Target: FCP1 homology domain-containing protein from Kouleothrix

Target sequence: MTAGPPLVLDAHRPVLLLDIDGVINVFQCSLARETEVAPYLPAFKLLPGLNDWLAQLDQAYTLVWCSHWGALVNLDAAAAWGLGPRPLIEALPEEDGHPDWKALAARRTFADWAGPVAWVEDAFTPEAHAWAAERLRAGRRTWLVDVRETGLNEEVTQLLLEWAA

Starting minibinder sequence: MSIIDRIERLIEEAAPSTPEGEREILALMIEWLENNPDASPEELERFRVLVQALIEYKRAKEAAYRR

A model of the two together, with the target as the first chain:
């Protein structure tokens, strides 16, 4: 079914949910360079340093893709970024097509997970905020990292590394 | 019928407008990539056009949701 490895949750590692567009594929910053990551994908706009940031985050977090790109990222694009395939947040048929499908899928995927979750996205929905608030009321560390203005960058990476510690 | 021909037909029939069609196309794309590591430049370009078409469907769907 999924093109990624199964999600394996480790009590000692926080989870990091990563979007692609507006996060890794950075439209917001003129320093991002058009980069061909696979011959069958459109060029991505990548900031210098991305691979180093992802390597550091991979050491500290269980990385999970949360993106409309789905499994296409897990092939040559992830490899170009120095990563092997990662688990994916995927919609069930009844969630797919919903404007809040990511939040619905994340709520289901982490329903029994009490460990920390950070989520990097450029366009959070009200359902995502409601889910995070519910987790926080239950004492479960949850951080929605809004990168609408910047995408993933060095500063956001350092904040995430401090949060994971 | 080749995997690429099947993807092309599904896209022409607007299958990506439904979640089921999108999943079917994605599964075929992954299967093709796994089976064709040494694809010719012509085959890669044909495939790339189909990937772009799928991405455009996904972007249009997102835009409709945000309106």
């Amino acid at each position: 079914m999924t093109a990624g490895p199964p999600l394996v949750l480790d009590a000692h590692r926080p989870v990091l949910l990563l979007d692609i567009d507006g996060v890794i594929n950075v439209f917001q910053c003129s320093l991002a360079r058009e980069t061909e990551v696979a011959p069958y994908l459109p060029a991505f706009k990548l900031l210098p340093g991305l691979n180093d940031w992802l390597a550091q985050l991979d050491q500290a977090y269980t990385l999970v893709w949360c993106s409309h790109w789905g499994a296409l990222v897990n092939l040559d694009a992830a490899a170009a970024w120095g990563l092997g395939p990662r688990p994916l947040i995927e919609a069930l048929p009844e969630e797919d097509g919903h404007p809040d499908w990511k939040a619905l899928a994340a709520r289901r995927t982490f329903a029994d997970w009490a460990g920390p979750v950070a989520w990097v996205e450029d366009a959070f929905t009200p359902e995502a905020h409601a889910w995070a608030a519910e987790r926080l009321r239950a004492g479960r560390r949850t951080w929605l990292v809004d990168v609408r203005e910047t995408g993933l960058n060095e500063e956001v990476t350092q904040l995430l590394l401090e949060w994971a510690a | 019928m080749s995997i690429i021909d099947r993807i092309e037909r599904l896209i022409e029939e607007a299958a990506p407008s439904t979640p089921e069609g999108e999943r079917e196309i994605l599964a075929l794309m992954i299967e093709w990539l796994e089976n064709n590591p040494d694809a010719s430049p012509e085959e890669l370009e044909r495939f790339r056009v189909l990937v772009q078409a799928l991405i455009e469907y996904k972007r249009a769907k997102e835009a409709a949701y945000r309106r």

Every structure and binding effect described here was predicted by computation, not measured.

## Variant 1: p.Leu54Trp + p.Lys61Arg

Neither Leu54 nor Lys61, on binder helix 3, had a steady target contact. The variant was superior to the start by the score and became the running best. Trp54 lay against target Trp69 while Arg61 found no partner, so added aromatic packing probably helped.

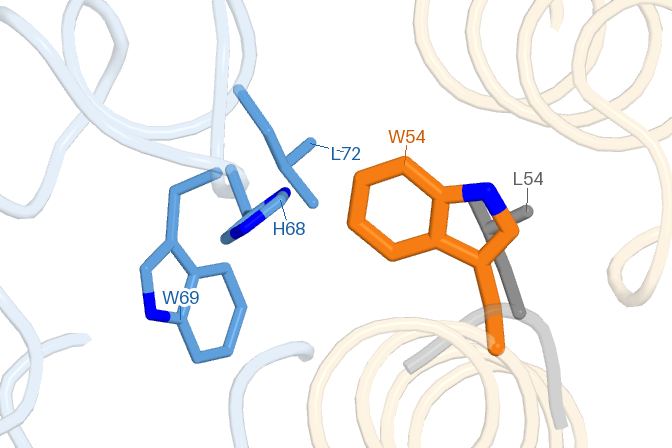
Binder p.Leu54Trp (old side chain gray, new orange) is shown with target His68, Trp69 and Leu72 (blue). Each close-up shows one of several predicted models, with close polar atoms joined by dashes; the text follows the consensus of the predictions, so the two can differ.

## Variant 2: p.Ala27Arg + p.Arg48Asp

Binder Ala27 (helix 2) had no lasting contact, whereas Arg48 (helix 3) rested on target Tyr40, Leu41 and Pro42. The calculation strongly disfavored the pair, which was dropped. No reliable pose emerged, but short, acidic aspartate may have been unable to replace arginine along that loop.

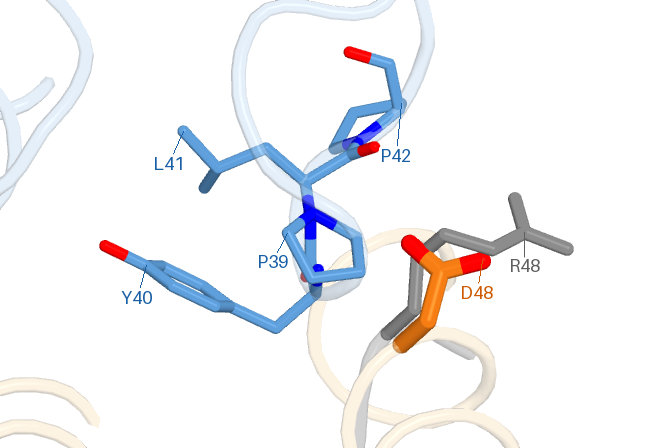
Binder p.Arg48Asp is shown by target Tyr40, Leu41 and Pro42.

## Variant 3: p.Phe47Leu + p.Arg59Tyr

On binder helix 3, Phe47 touched target Tyr40 and Arg59 formed a salt bridge with target Asp21. The mutations were predicted to be highly advantageous, and both were kept. Leu47 still met Tyr40, while Tyr59 hydrogen-bonded to Asp21 and packed against it and target His68. A ring offering both bonding and packing may explain the gain, although neither mutation was tested alone.

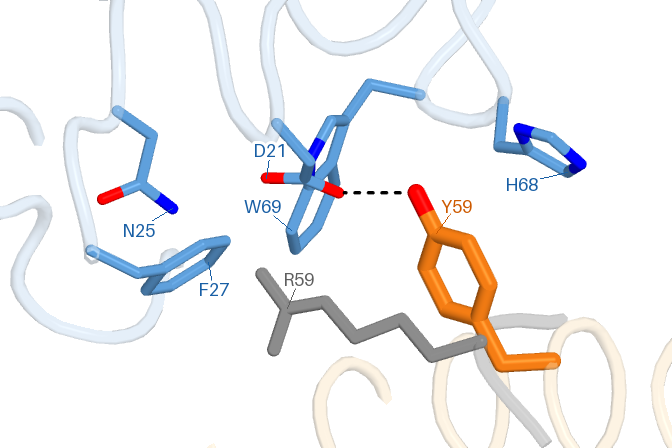
Binder p.Arg59Tyr appears with target Asp21, His68 and Trp69.

## Variant 4: p.Leu47Met + p.Gln52Ile

Leu47 and Gln52, on binder helix 3, contacted target Tyr40 and Pro42, respectively. Favored by the calculation, this variant became the running best. Both positions kept their partners, suggesting that flexible methionine, nonpolar isoleucine or both suited those rings better.

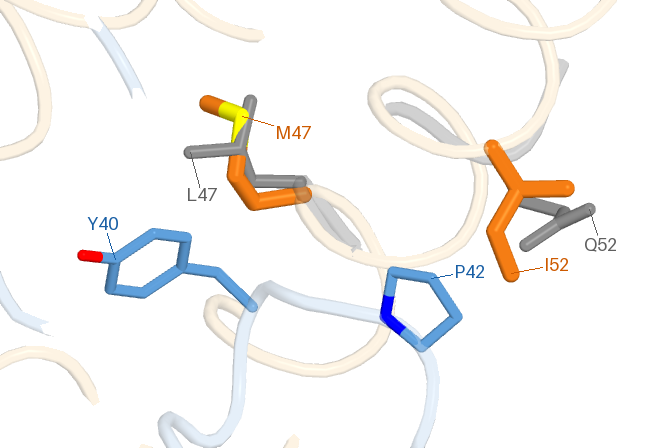
Binder p.Leu47Met + p.Gln52Ile is drawn with target Tyr40 and Pro42.

## Variant 5: p.Leu44Val + p.Met47Gln

Early in binder helix 3, Leu44 sat against target Pro39 and Met47 against target Tyr40. The variant was far inferior to the running best by the score and was discarded. It could not be placed confidently on the target; a polar amide at 47 may have spoiled the packing against Tyr40.

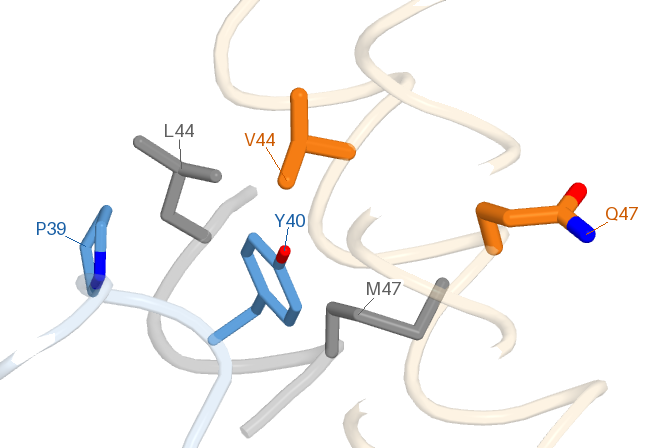
Binder p.Leu44Val + p.Met47Gln is overlaid on the earlier pose, by target Pro39 and Tyr40.

## Variant 6: p.Met29Ser + p.Tyr65Phe

Binder Met29 (helix 2) lacked a steady contact; Tyr65 (helix 3) hydrogen-bonded to target His98 and lay against it and Pro99. The pair was predicted to be severely damaging and was not kept. Phe65 retained only Pro99, and Ser29 gained no partner. Either the lost His98 contact or serine's poorer support of the helix could have been responsible.

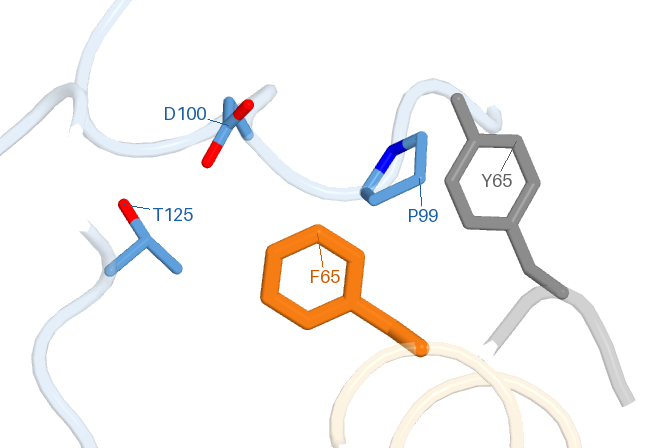
Binder p.Tyr65Phe is shown by target Pro99, Asp100 and Thr125, with the old binder overlaid on the new pose.

## Variant 7: p.Val51Ser + p.Ile55Val

Midway along binder helix 3, Val51 touched target Trp69 and Leu72, and Ile55 touched target His68 and Trp69. The variant was heavily disfavored by the calculation and set aside. Ser51 instead hydrogen-bonded to the backbone of target Tyr40, and Val55 reached only Trp69. The new bond apparently could not repay the lost nonpolar packing.

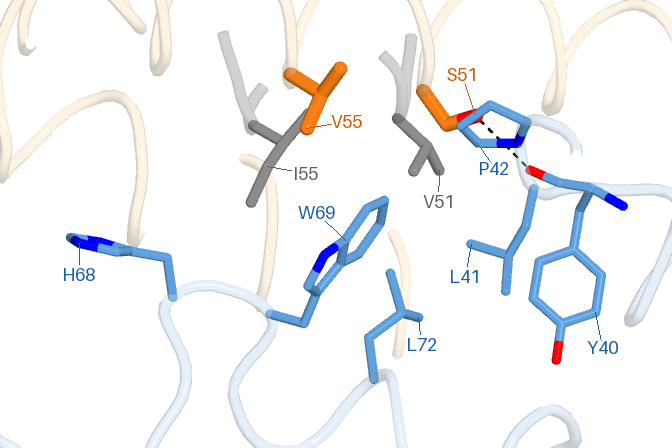
Binder p.Val51Ser + p.Ile55Val appears among target Tyr40, His68, Trp69 and Leu72.

## Variant 8: p.Arg23Asp + p.Tyr65Trp

Binder Arg23 (helix 2) formed a salt bridge with target Asp96, and Tyr65 engaged target His98 and Pro99. The mutations were predicted to be tolerated, without gain, so the running best stood. Asp23 put a like charge near Asp96, while Trp65 covered target Gly97, His98 and Pro99. Either the salt bridge mattered little or the larger ring offset its loss.

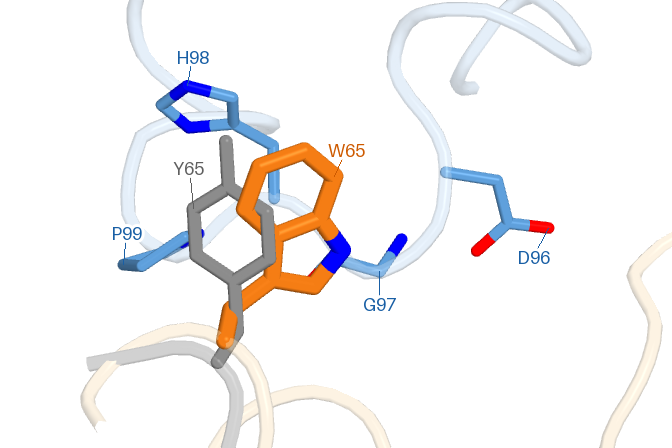
Binder p.Tyr65Trp is drawn with target Gly97, His98 and Pro99.

## Variant 9: p.Leu26Glu + p.Arg48Lys

Binder Leu26 (helix 2) only grazed target Leu72, while Arg48 lay along target Tyr40 and Leu41. By the score, the variant was about level with the running best, which was retained. Glu26 hydrogen-bonded to the backbone of target Ala71; Lys48 kept the packing and added a salt bridge to target Glu36. The cost of shedding water may have cancelled these polar gains.

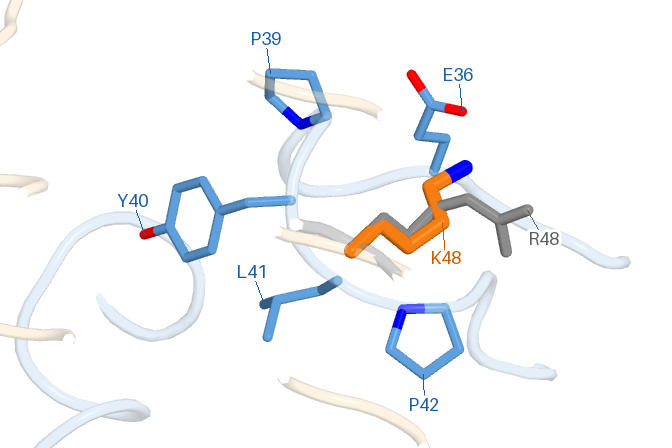
Binder p.Arg48Lys is shown with target Glu36, Tyr40 and Leu41.

## Variant 10: p.Ile30Trp + p.Ile55Met

Binder Ile30 (helix 2) contacted target Met1 and Ala71, and Ile55 contacted target His68 and Trp69. The calculation disfavored the pair, and it was dropped. Met55 kept its partners, but Trp30 exchanged Ala71 for target Leu75. Binder Trp54 lost Trp69 and binder Arg23 lost its salt bridge, suggesting that the added bulk shifted the helices.

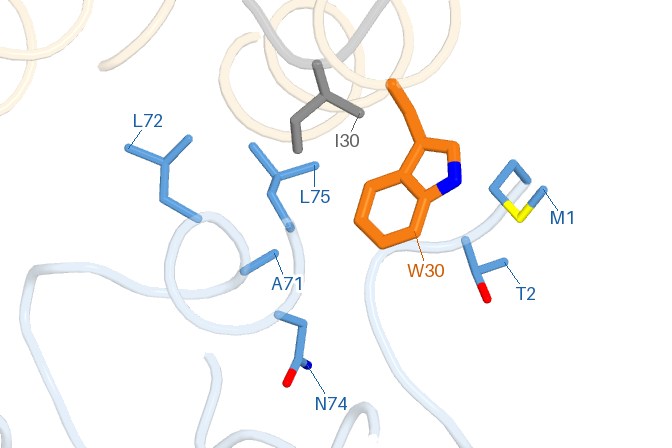
Binder p.Ile30Trp appears near target Met1, Ala71 and Leu75.

## Variant 11: p.Leu26Ala + p.Leu33Phe

On binder helix 2, Leu26 brushed target Leu72 and Leu33 rested on target Tyr40 and Leu75. Far inferior by the score, the variant was rejected. Ala26 had no steady contact and Phe33 kept both partners, but binder Val51 lost Leu72 and binder Tyr59 lost target His68. The larger ring may have unsettled the fit of helix 3.

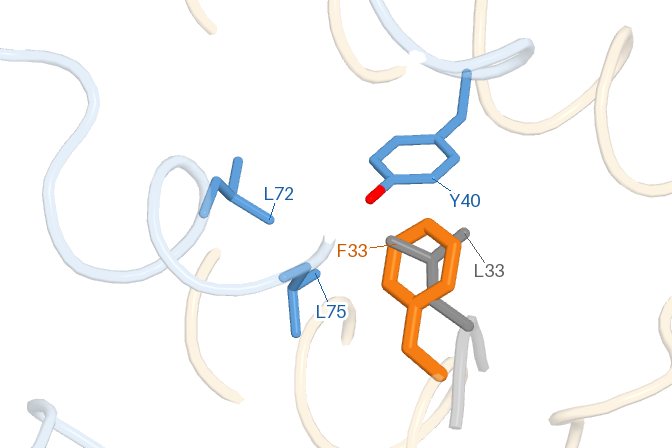
Binder p.Leu33Phe is drawn with target Tyr40, Leu72 and Leu75.

## Variant 12: p.Ile52Phe + p.Glu62Met

On binder helix 3, Ile52 touched target Pro42 and Glu62 hydrogen-bonded to target His68. These mutations were predicted to be very damaging and were left out. Phe52 still met Pro42, Met62 touched His68 without the bond, and binder Val51 and Ile55 each lost a partner. The missing bond, crowding at 52 or both could account for this.

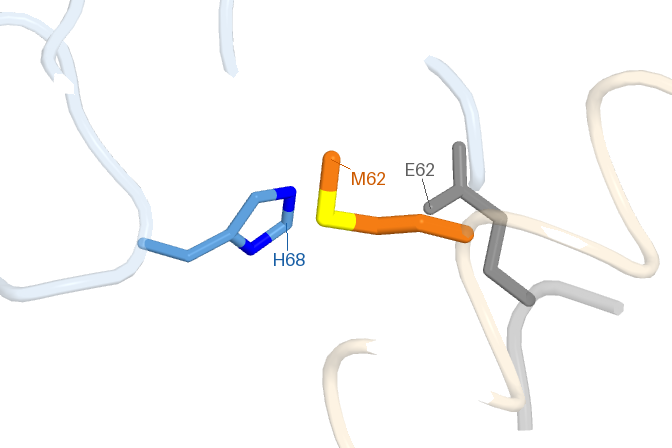
Binder p.Glu62Met is shown by target His68, with the old binder overlaid on the new pose.

## Variant 13: p.Arg23Asn + p.Leu44Val

Binder Arg23 paired with target Asp96, and Leu44 touched target Pro39. The calculation showed no clear preference, leaving the running best in place. Asn23 hydrogen-bonded to Asp96, and Val44 reached target Pro39 and Tyr40. Valine thus seemed acceptable, making Gln47 the likelier problem in variant 5.

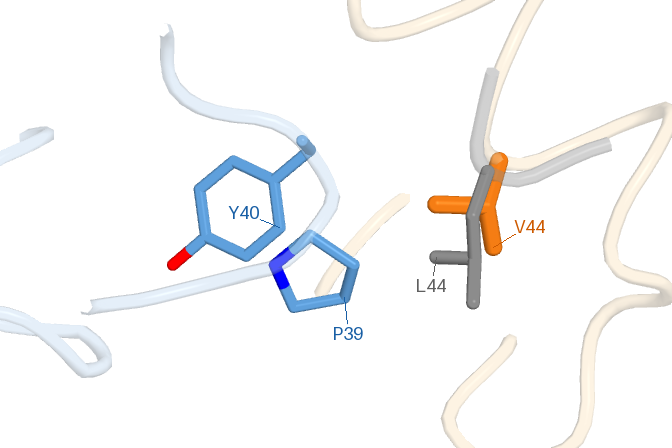
Binder p.Leu44Val appears beside target Pro39 and Tyr40.

## Variant 14: p.Ala27Arg + p.Met47Phe

Binder Ala27 had no regular partner, and Met47 lay on target Tyr40. The variant was inferior by the score and went no further. Arg27 reached target Met1 and Phe47 kept Tyr40, but binder Ile55 and Tyr59 stopped packing against target His68, a plausible cause. That a pose survived with Arg27 pointed tentatively to Asp48 in variant 2.

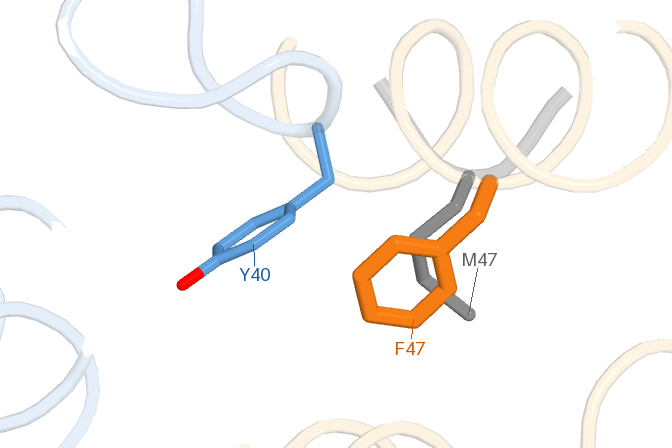
Binder p.Met47Phe is drawn next to target Tyr40.

## Variant 15: p.Leu26Ala + p.Ile52Met

Binder Leu26 skimmed target Leu72, and Ile52 sat against target Pro42. The pair was predicted to be damaging and was not adopted. Ala26 lacked a steady contact, and Met52 stayed on Pro42. These small contact changes did not explain the result.

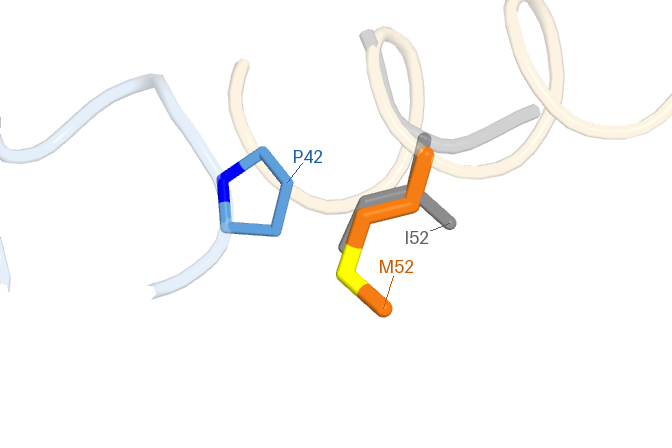
Binder p.Ile52Met is shown with target Pro42.

## Variant 16: p.Arg61Lys + p.Tyr65Phe

Binder Arg61 lightly touched target Asp96 and Gly97, while Tyr65 bonded to target His98 and packed against it and Pro99. The mutations were predicted to be tolerated but did not displace the running best. Lys61 grazed Gly97, and Phe65 kept the packing without the bond. The hydroxyl therefore looked dispensable, implicating Ser29 in variant 6.

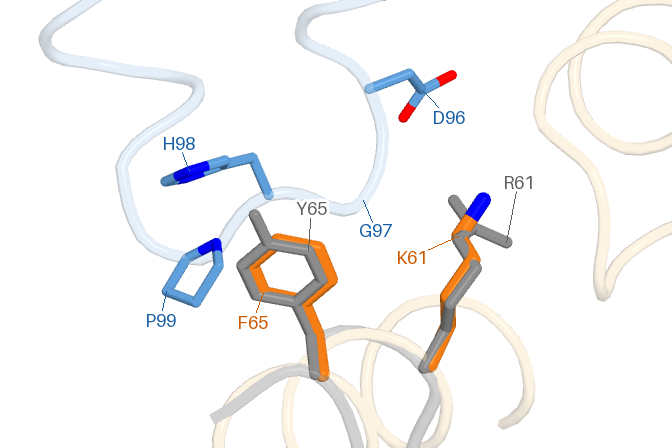
Binder p.Arg61Lys + p.Tyr65Phe appears along target Asp96 to Pro99.

## Variant 17: p.Leu44Glu + p.Ile52Met

Binder Leu44 and Ile52 rested on target Pro39 and Pro42, respectively. The calculation strongly disfavored this variant, and it was discarded. Both proline contacts persisted. Since Met52 had accompanied a smaller loss in variant 15, a charge against nonpolar Pro39 probably added to the harm.

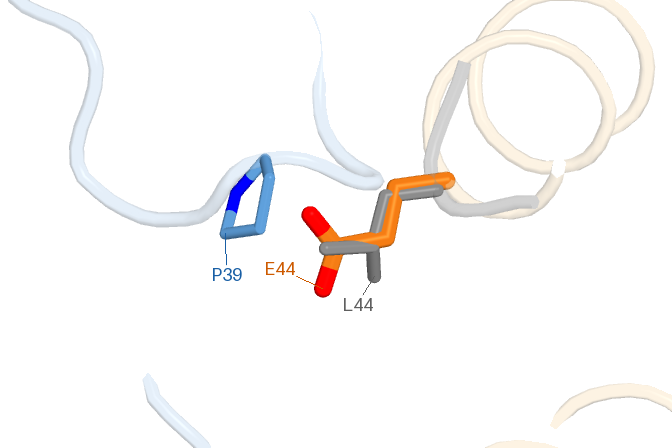
Binder p.Leu44Glu is drawn beside target Pro39.

## Variant 18: p.Val51Leu + p.Arg61Val

Binder Val51 touched target Trp69 and Leu72, and Arg61 just reached target Asp96 and Gly97. By the score, the variant was far inferior and was not kept. Val61 brushed Gly97, and Leu51 added target Tyr40 and Leu41, but binder Trp54 lost Trp69 and binder Ile55 lost target His68. Leucine may have wedged the surfaces apart, or valine at 61 may have weakened the helix.

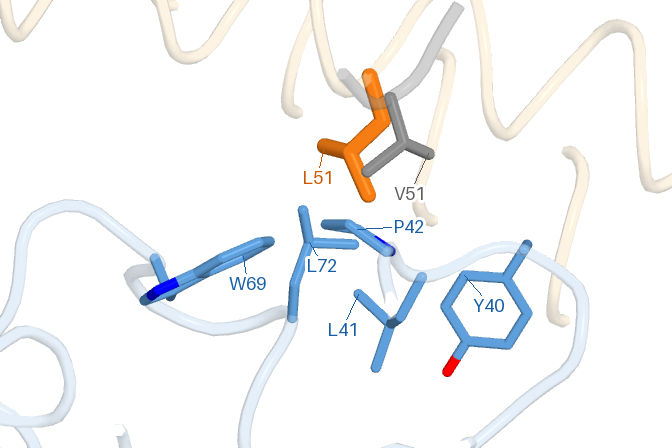
Binder p.Val51Leu is shown among target Tyr40, Leu41, Trp69 and Leu72.

## Final design

The overall best was variant 4, carrying p.Phe47Met + p.Gln52Ile + p.Leu54Trp + p.Arg59Tyr + p.Lys61Arg. It was far superior to the start by the score, with a confidently predicted interface.

Final sequence: MSIIDRIERLIEEAAPSTPEGEREILALMIEWLENNPDASPEELERMRVLVIAWIEYKYAREAAYRR

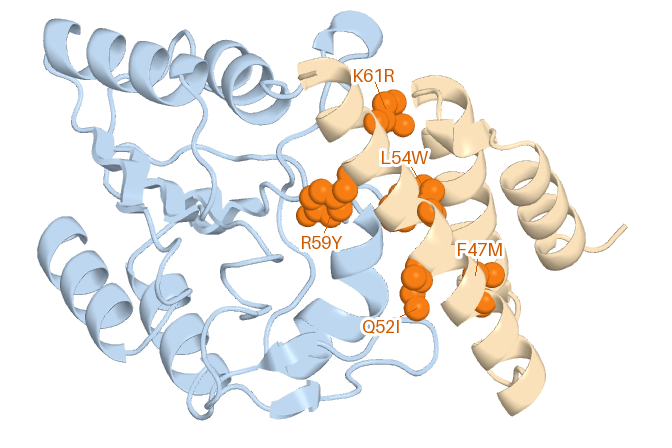
The final complex shows the target in pale blue, the binder in pale orange and its mutated side chains as orange spheres.

## What the predictions favored

Binder helix 3 carried most of the interface. Against target His68, Trp69 and Leu72, the predictions favored closely fitted nonpolar side chains: valine at 51, tryptophan at 54 and isoleucine at 55. Further along, they favored hydrogen bonding from binder Tyr59 to target Asp21, and possibly from Glu62 to target His68. The target loop from Pro39 to Pro42 was best matched by aliphatic residues at binder 44 and 52, methionine at 47 and a long basic residue at 48. Binder position 23 accepted varied polar residues, and 65 accepted other aromatics.

Because mutations came in pairs, the lessons for single positions remained inferences. The predictions argued against acids at binder 44 or 48, glutamine at 47, serine or leucine at 51, and bulky aromatics at 30, 33 or 52. They also disfavored trimming binder Leu26 to alanine or Met29 to serine, although those residues had little or no target contact.